Client: The target is regulatory protein GemA from Alphaproteobacteria: MSALARIHIAKKDLGLDDDTYRAVLVRVTGKSSAGDMSPKEHQAVIDEFINLNWKPGRRNWKAASKKAYVRKIWAIWGDLKKRGIWKSKSRESLIAFVLDLTNRDDPEFLTAGEANKVIEALKAMERRG

The starting minibinder is: DERRRREERAERIAEPFFDPLRERFEEEARNASPAERRRLQNELRRKFRRFMKYVFDDDDDEQ

Modelled complex:
């Protein structure tokens, strides 16, 4: 999913009218159109929407993924919650963790290498907990 | 003392998340202008605070 598509989804999810949306873009980047932005500027806008409580990747994550590494990520996260290491019960907290580590807002779209980074970080947290 | 021990444990547990994030920040900041470096630092700080809140603060369904 492209950064431009993510920005448009965030506008819709946050319920921003055009004036408010453009004000956010201008405040963060000085530009009023997402199409005129560099990748770095796109990321800055996405981070600002998350600060405005946008919750990317709102799907039913309880449904089993066909990809073993996605299932593994959710399983390790579940174990961290059971052990009290990971306090938040919201799936959005894991989505934010994945987004911060990989720039992917949906674990389903991770590459194998990106998924390994997430898995190793979660396992390391579990070992330290 | 208990609060200090909790904070030290939380920081140790957070290292697998924070270390890669800090490395990306340092790489981007190496040639950044002072304004860009400040923005990157604020971004890193926000991500760290969000992570620590989600992972270590127990404020979801409690009052």
């Amino acid at each position: 999913m492209s950064a431009l598509a993510r920005i448009h989804i965030a506008k819709k999810d946050l319920g921003l009218d055009d004036d408010t949306y453009r004000a956010v873009l201008v405040r963060v980047t000085g530009k009023s159109s997402a199409g005129d932005m560099s990748p770095k500027e796109h990321q800055a806008v996405i981070d600002e929407f998350i600060n405005l409580n946008w919750k990317p990747g709102r799907r039913n994550w309880k449904a089993a993924s066909k990809k073993a590494y996605v299932r593994k990520i959710w399983a390790i996260w579940g174990d961290l919650k059971k052990r009290g290491i990971w306090k938040s019960k919201s799936r959005e907290s894991l989505i934010a963790f994945v987004l911060d580590l990989t720039n992917r807002d949906d674990p389903e779209f991770l590459t194998a290498g990106e998924a390994n980074k997430v898995i190793e970080a979660l396992k390391a947290m579990e070992r330290r907990g | 003392d208990e609060r200090r021990r909790r904070e030290e444990r939380a920081e140790r547990i957070a290292e697998p998340f924070f270390d890669p994030l800090r490395e990306r920040f340092e790489e981007e900041a190496r040639n950044a202008s002072p304004a860009e470096r400040r923005r990157l630092q604020n971004e890193l700080r926000r991500k760290f605070r969000r992570f620590m809140k989600y992972v270590f603060d127990d404020d979801d369904d409690e009052q």

Consultant: Every structure and effect on binding here is a computational prediction, not a measurement.

Client: Is the binder predicted to be worse after P16W?

Consultant: Yes, it is predicted to bind worse. Binder Pro16, in the first helix, nestles against the target's Ala121, Ala124, Met125 and Arg128. With tryptophan there is no reliable placement, perhaps because the large ring cannot fit so close to the target's helix.

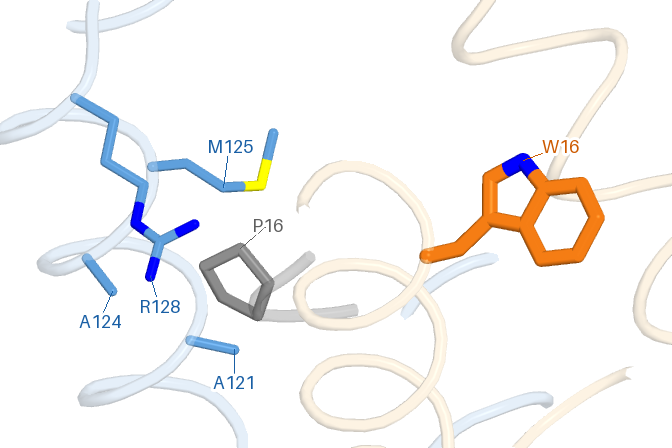
P16W overlaid on the earlier pose, with the old side chain gray, the new orange, and target Ala121, Ala124, Met125 and Arg128 blue. Throughout, dashed lines are the polar contacts of just the one model drawn; the text goes by what most predictions agree on, which may be fewer bonds.

Client: Quick question: does F17G improve predicted binding?

Consultant: No, predicted binding weakens. Binder Phe17 lies against target Phe97, Asp100 and Leu101, whereas the glycine variant docks uncertainly. Glycine probably empties a hydrophobic contact and may loosen the helix.

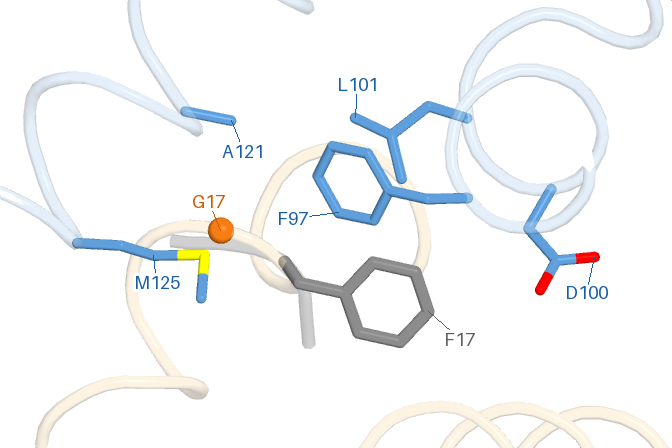
F17G beside target Phe97, Asp100 and Leu101.

Client: Does E43K give better computed affinity?

Consultant: No, poorer computed affinity. Binder Glu43, in the second helix, sits near the target's similarly charged Asp47, so lysine looks attractive. Yet the variant has no dependable pose, which that contact doesn't explain.

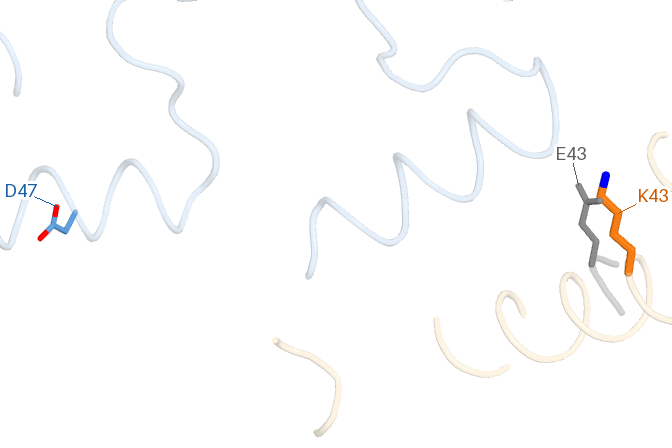
E43K beside target Asp47.

Client: Is P16Y expected to make a worse binder?

Consultant: Yes, weaker binding is expected. Proline's fit against the target's helix gives way to an uncertain arrangement, again suggesting too little room for an aromatic ring.

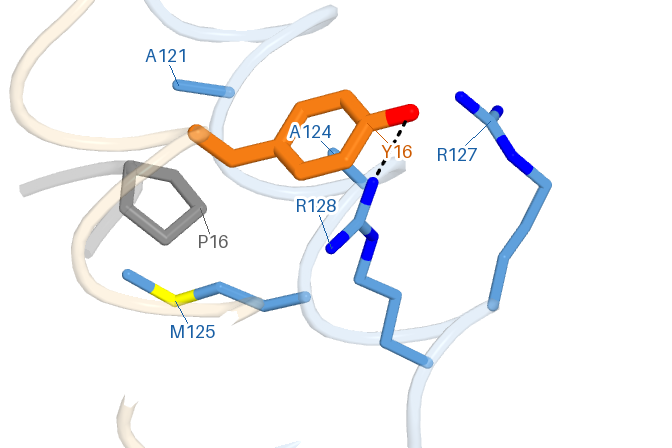
P16Y beside target Ala121, Ala124, Met125 and Arg128.

Client: Does P16G help modelled binding?

Consultant: No, modelled binding falls, and the placement is again unclear. Since both larger and smaller residues lose, proline's compact shape and rigidity probably suit this spot. The starting design remains the current lead.

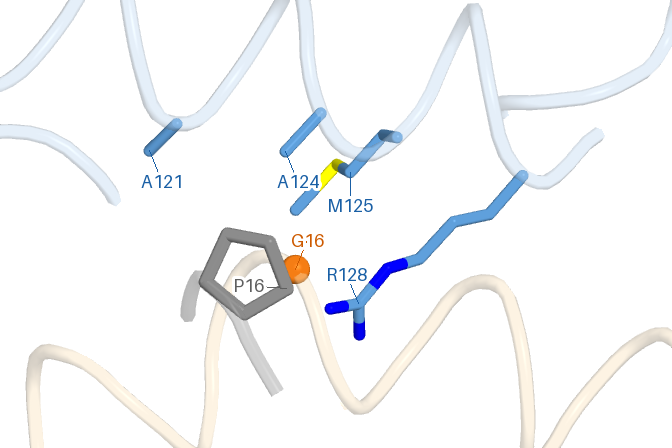
P16G beside target Ala121, Ala124, Met125 and Arg128.

Client: Does P20A give better predicted affinity?

Consultant: Yes, better predicted affinity, making this the current lead. Binder Pro20 rests on target Leu101, which alanine only grazes, but binder Arg24 now leans on that leucine. The binder also loses Pro16's contact with target Ala121 and Lys47's salt bridge to target Asp100. Alanine may compensate by making the first helix more regular.

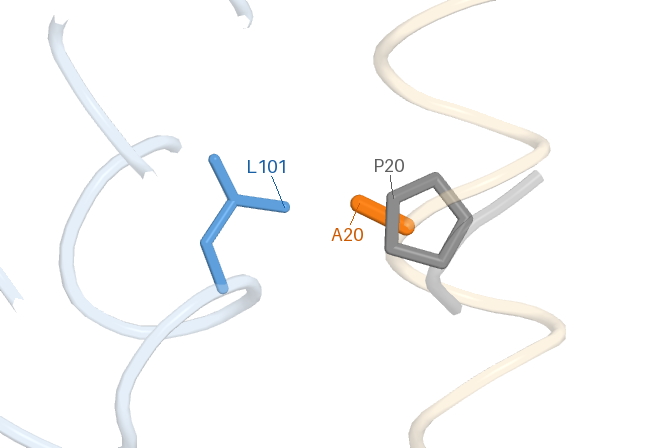
P20A beside target Leu101.

Client: Is V55L predicted to bind worse than the current lead?

Consultant: No, it is predicted to bind better, and is kept. Binder Val55 touches target Trp86 and shares a backbone hydrogen bond with target Lys87. Leucine retains Trp86 and reaches target Met125, while binder Tyr54 takes up the Lys87 bond and settles against target Ser88. The longer side chain plausibly fills this hydrophobic patch better.

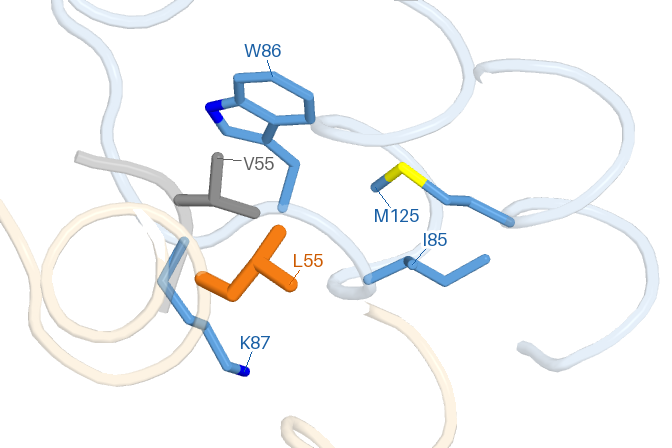
V55L, with the old binder overlaid on the new pose, beside target Trp86, Lys87 and Met125.

Client: Does L21M raise computed binding?

Consultant: No, computed binding drops. Binder Leu21 and its replacement both lie against target Asp100, so the contacts leave this unexplained.

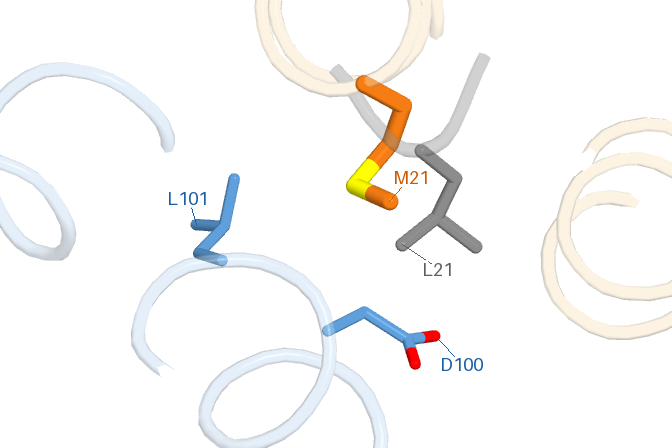
L21M beside target Asp100 and Leu101.

Client: Does R39L give better expected affinity?

Consultant: No, about equal expected affinity, so it isn't kept. Neither arginine nor leucine at binder position 39 steadily contacts the target in this step.

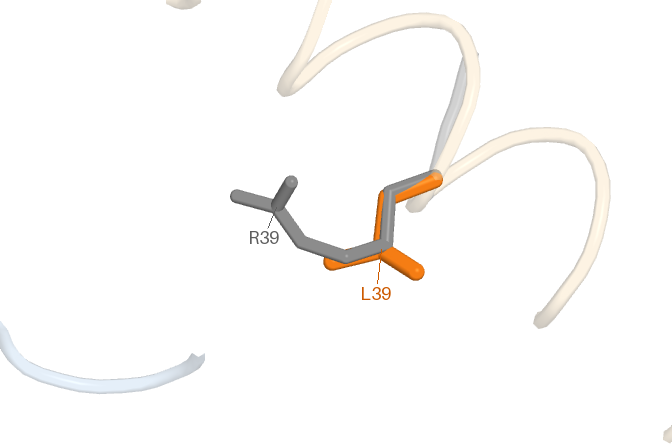
R39L, with the old binder overlaid on the new pose and no target residue close enough to draw.

Client: Is modelled binding worse after R9F?

Consultant: Yes, modelled binding is worse. Binder Arg9 brushes target Gly129, while phenylalanine finds no lasting partner. Binder Ile13 also loses Gly129, though binder Leu21 gains target Leu101. An aromatic ring may be poorly suited to this edge.

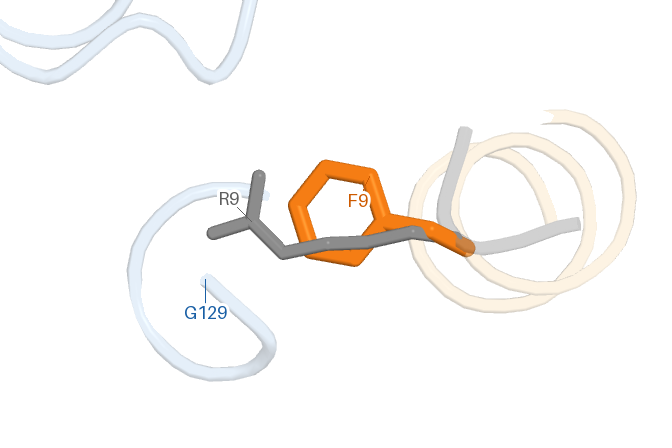
R9F beside target Gly129.

Client: Does R50Y improve predicted binding?

Consultant: No, predicted binding is far worse. Binder Arg50 forms a salt bridge with target Asp100. Neutral tyrosine cannot replace that pairing, and no convincing pose emerges.

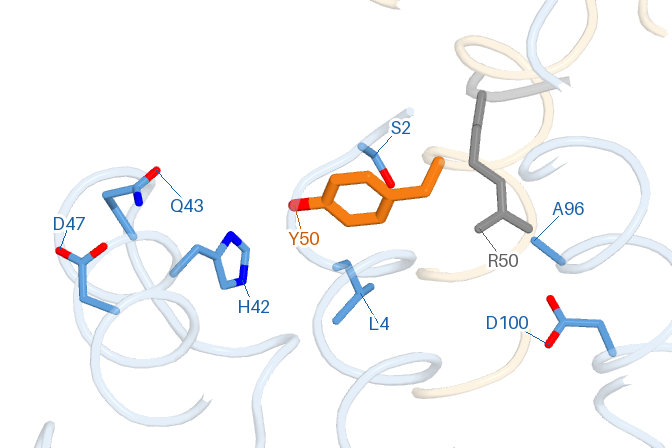
R50Y beside target Gln43, Asp47, Ala96 and Asp100.

Client: Does R50I give better computed affinity?

Consultant: No, much poorer computed affinity. Isoleucine loses the salt bridge and makes no stable contact. The binder shifts, and its Pro16 and Leu55 both leave target Met125, suggesting that arginine anchors the wider interface.

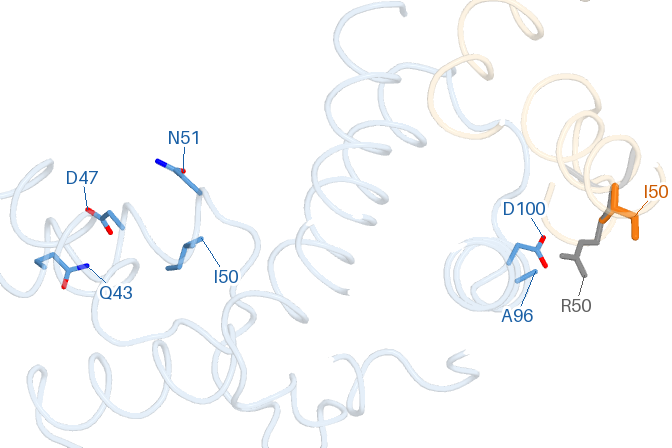
R50I beside target Asp47, Asn51 and Asp100.

Client: Is the binder expected to be worse after R50F?

Consultant: Yes, far weaker binding is expected, with no trustworthy placement. Phenylalanine, like tyrosine and isoleucine, offers target Asp100 no positive charge, the likely common cause.

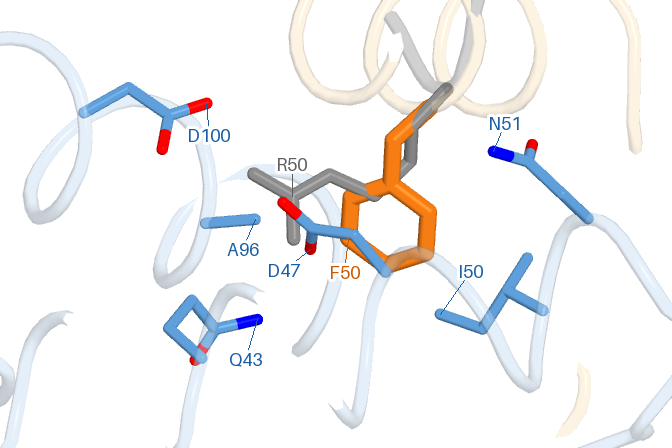
R50F overlaid on the earlier pose, beside target Asp47, Asn51 and Asp100.

Client: Does F56L help predicted binding?

Consultant: Yes, predicted binding goes up, and the mutation joins the current lead. Either side chain at binder position 56 only skims target Lys87. Binder Leu55 gains a backbone hydrogen bond to Lys87 but loses target Met125, and binder Glu15 stops resting against target Arg128. The smaller residue may let the helix end meet the target's loop more comfortably.

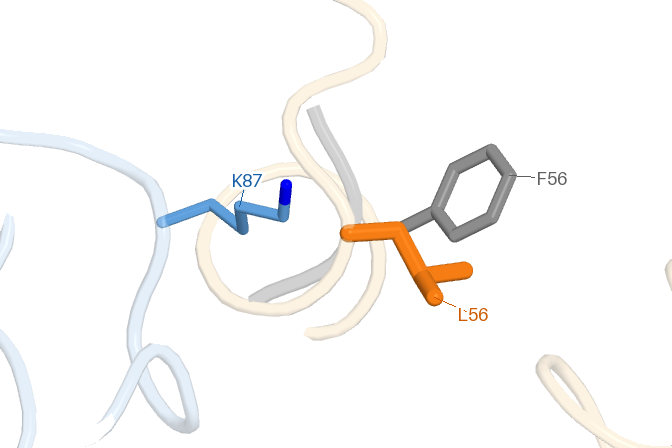
F56L beside target Lys87.

Client: Does R12Y give better modelled affinity?

Consultant: Yes, better modelled affinity, so it is carried forward. Binder Tyr12 keeps arginine's backbone hydrogen bond to target Arg128 and also lies against that residue. Replacing a positive charge with a ring probably suits an arginine neighbour. Salt bridges also form from binder Lys47 to target Asp100 and from binder Arg50 to target Asp47.

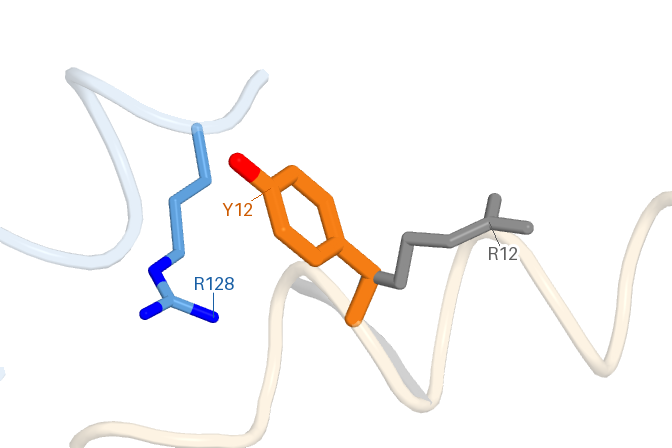
R12Y, with the old binder overlaid on the new pose, beside target Arg128.

Client: Is predicted binding worse after S33G?

Consultant: No, it is predicted to be about the same, and the current lead stands. Neither residue in this binder loop holds on to the target. The two new salt bridges disappear without evident cost.

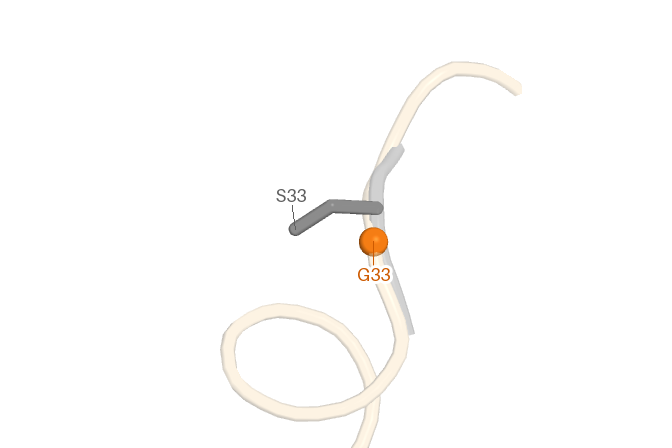
S33G, with no target residue close enough to draw.

Client: Does R46K improve computed binding?

Consultant: No, computed binding stays about the same, so arginine remains. Binder Arg46 pairs with target Asp47, whereas lysine has no steady partner. The same two bridges also vanish, while binder Leu21 gains target Leu101. This arginine's pairing seems dispensable.

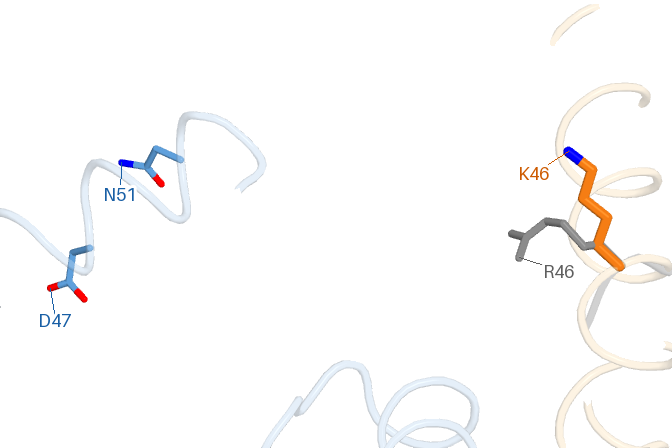
R46K beside target Asp47 and Asn51.

Client: Does R6E give better predicted affinity?

Consultant: No, about equal predicted affinity, and it isn't adopted. Binder position 6 scarcely reaches target Lys87 with either charge. Binder Asp60 gains contact with target Lys89, and those two bridges again drop out.

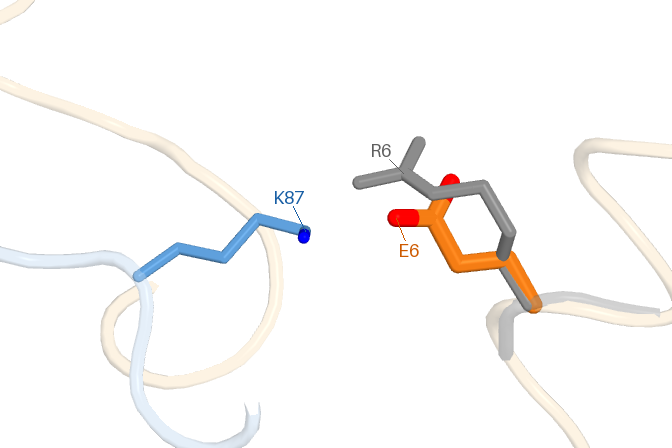
R6E beside target Lys87.

Client: Which design is best overall?

Consultant: The one carrying R12Y+P20A+V55L+F56L, predicted to bind far better than the start, with a confidently modelled interface: DERRRREERAEYIAEPFFDALRERFEEEARNASPAERRRLQNELRRKFRRFMKYLLDDDDDEQ

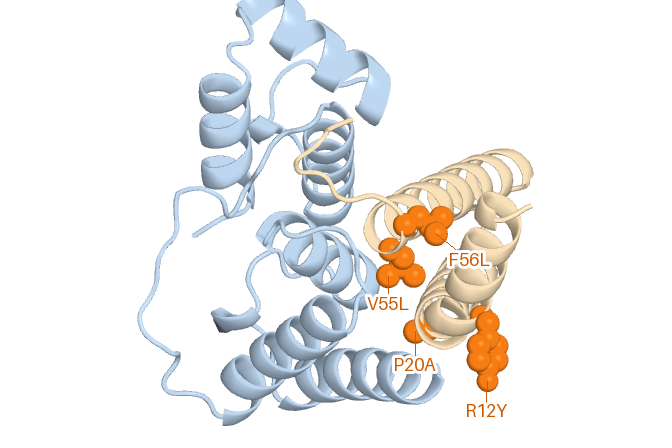
The whole final complex, with the target pale blue, the binder pale orange and the mutated side chains as orange spheres.

Client: What does this target want from a binder?

Consultant: The predictions favor two helices with hydrophobic contacts and a charged anchor. On the binder's first helix, that means nonpolar Ile13 and compact Pro16 against target Met125, aromatic Phe17 against target Phe97 and Leu101, and aromatic Tyr12 and acidic Glu15 beside target Arg128. Alanine is preferred to proline at binder position 20.

On the second helix, they favor positive Arg50 facing target Asp100 and Asp47, with leucines at 55 and 56. Binder Phe51 and Leu55 cover target Trp86, while the backbones of binder Tyr54 and Leu55 bond to the target's loop around Lys87. The roles of binder Ile13, Glu15, Phe51 and Tyr54 rest on modelled contacts alone.

In the binder, the predictions argue against tryptophan, tyrosine or glycine at 16, glycine at 17, phenylalanine at 9, methionine at 21, lysine at 43 and, most strongly, trading Arg50 for a hydrophobic or aromatic side chain.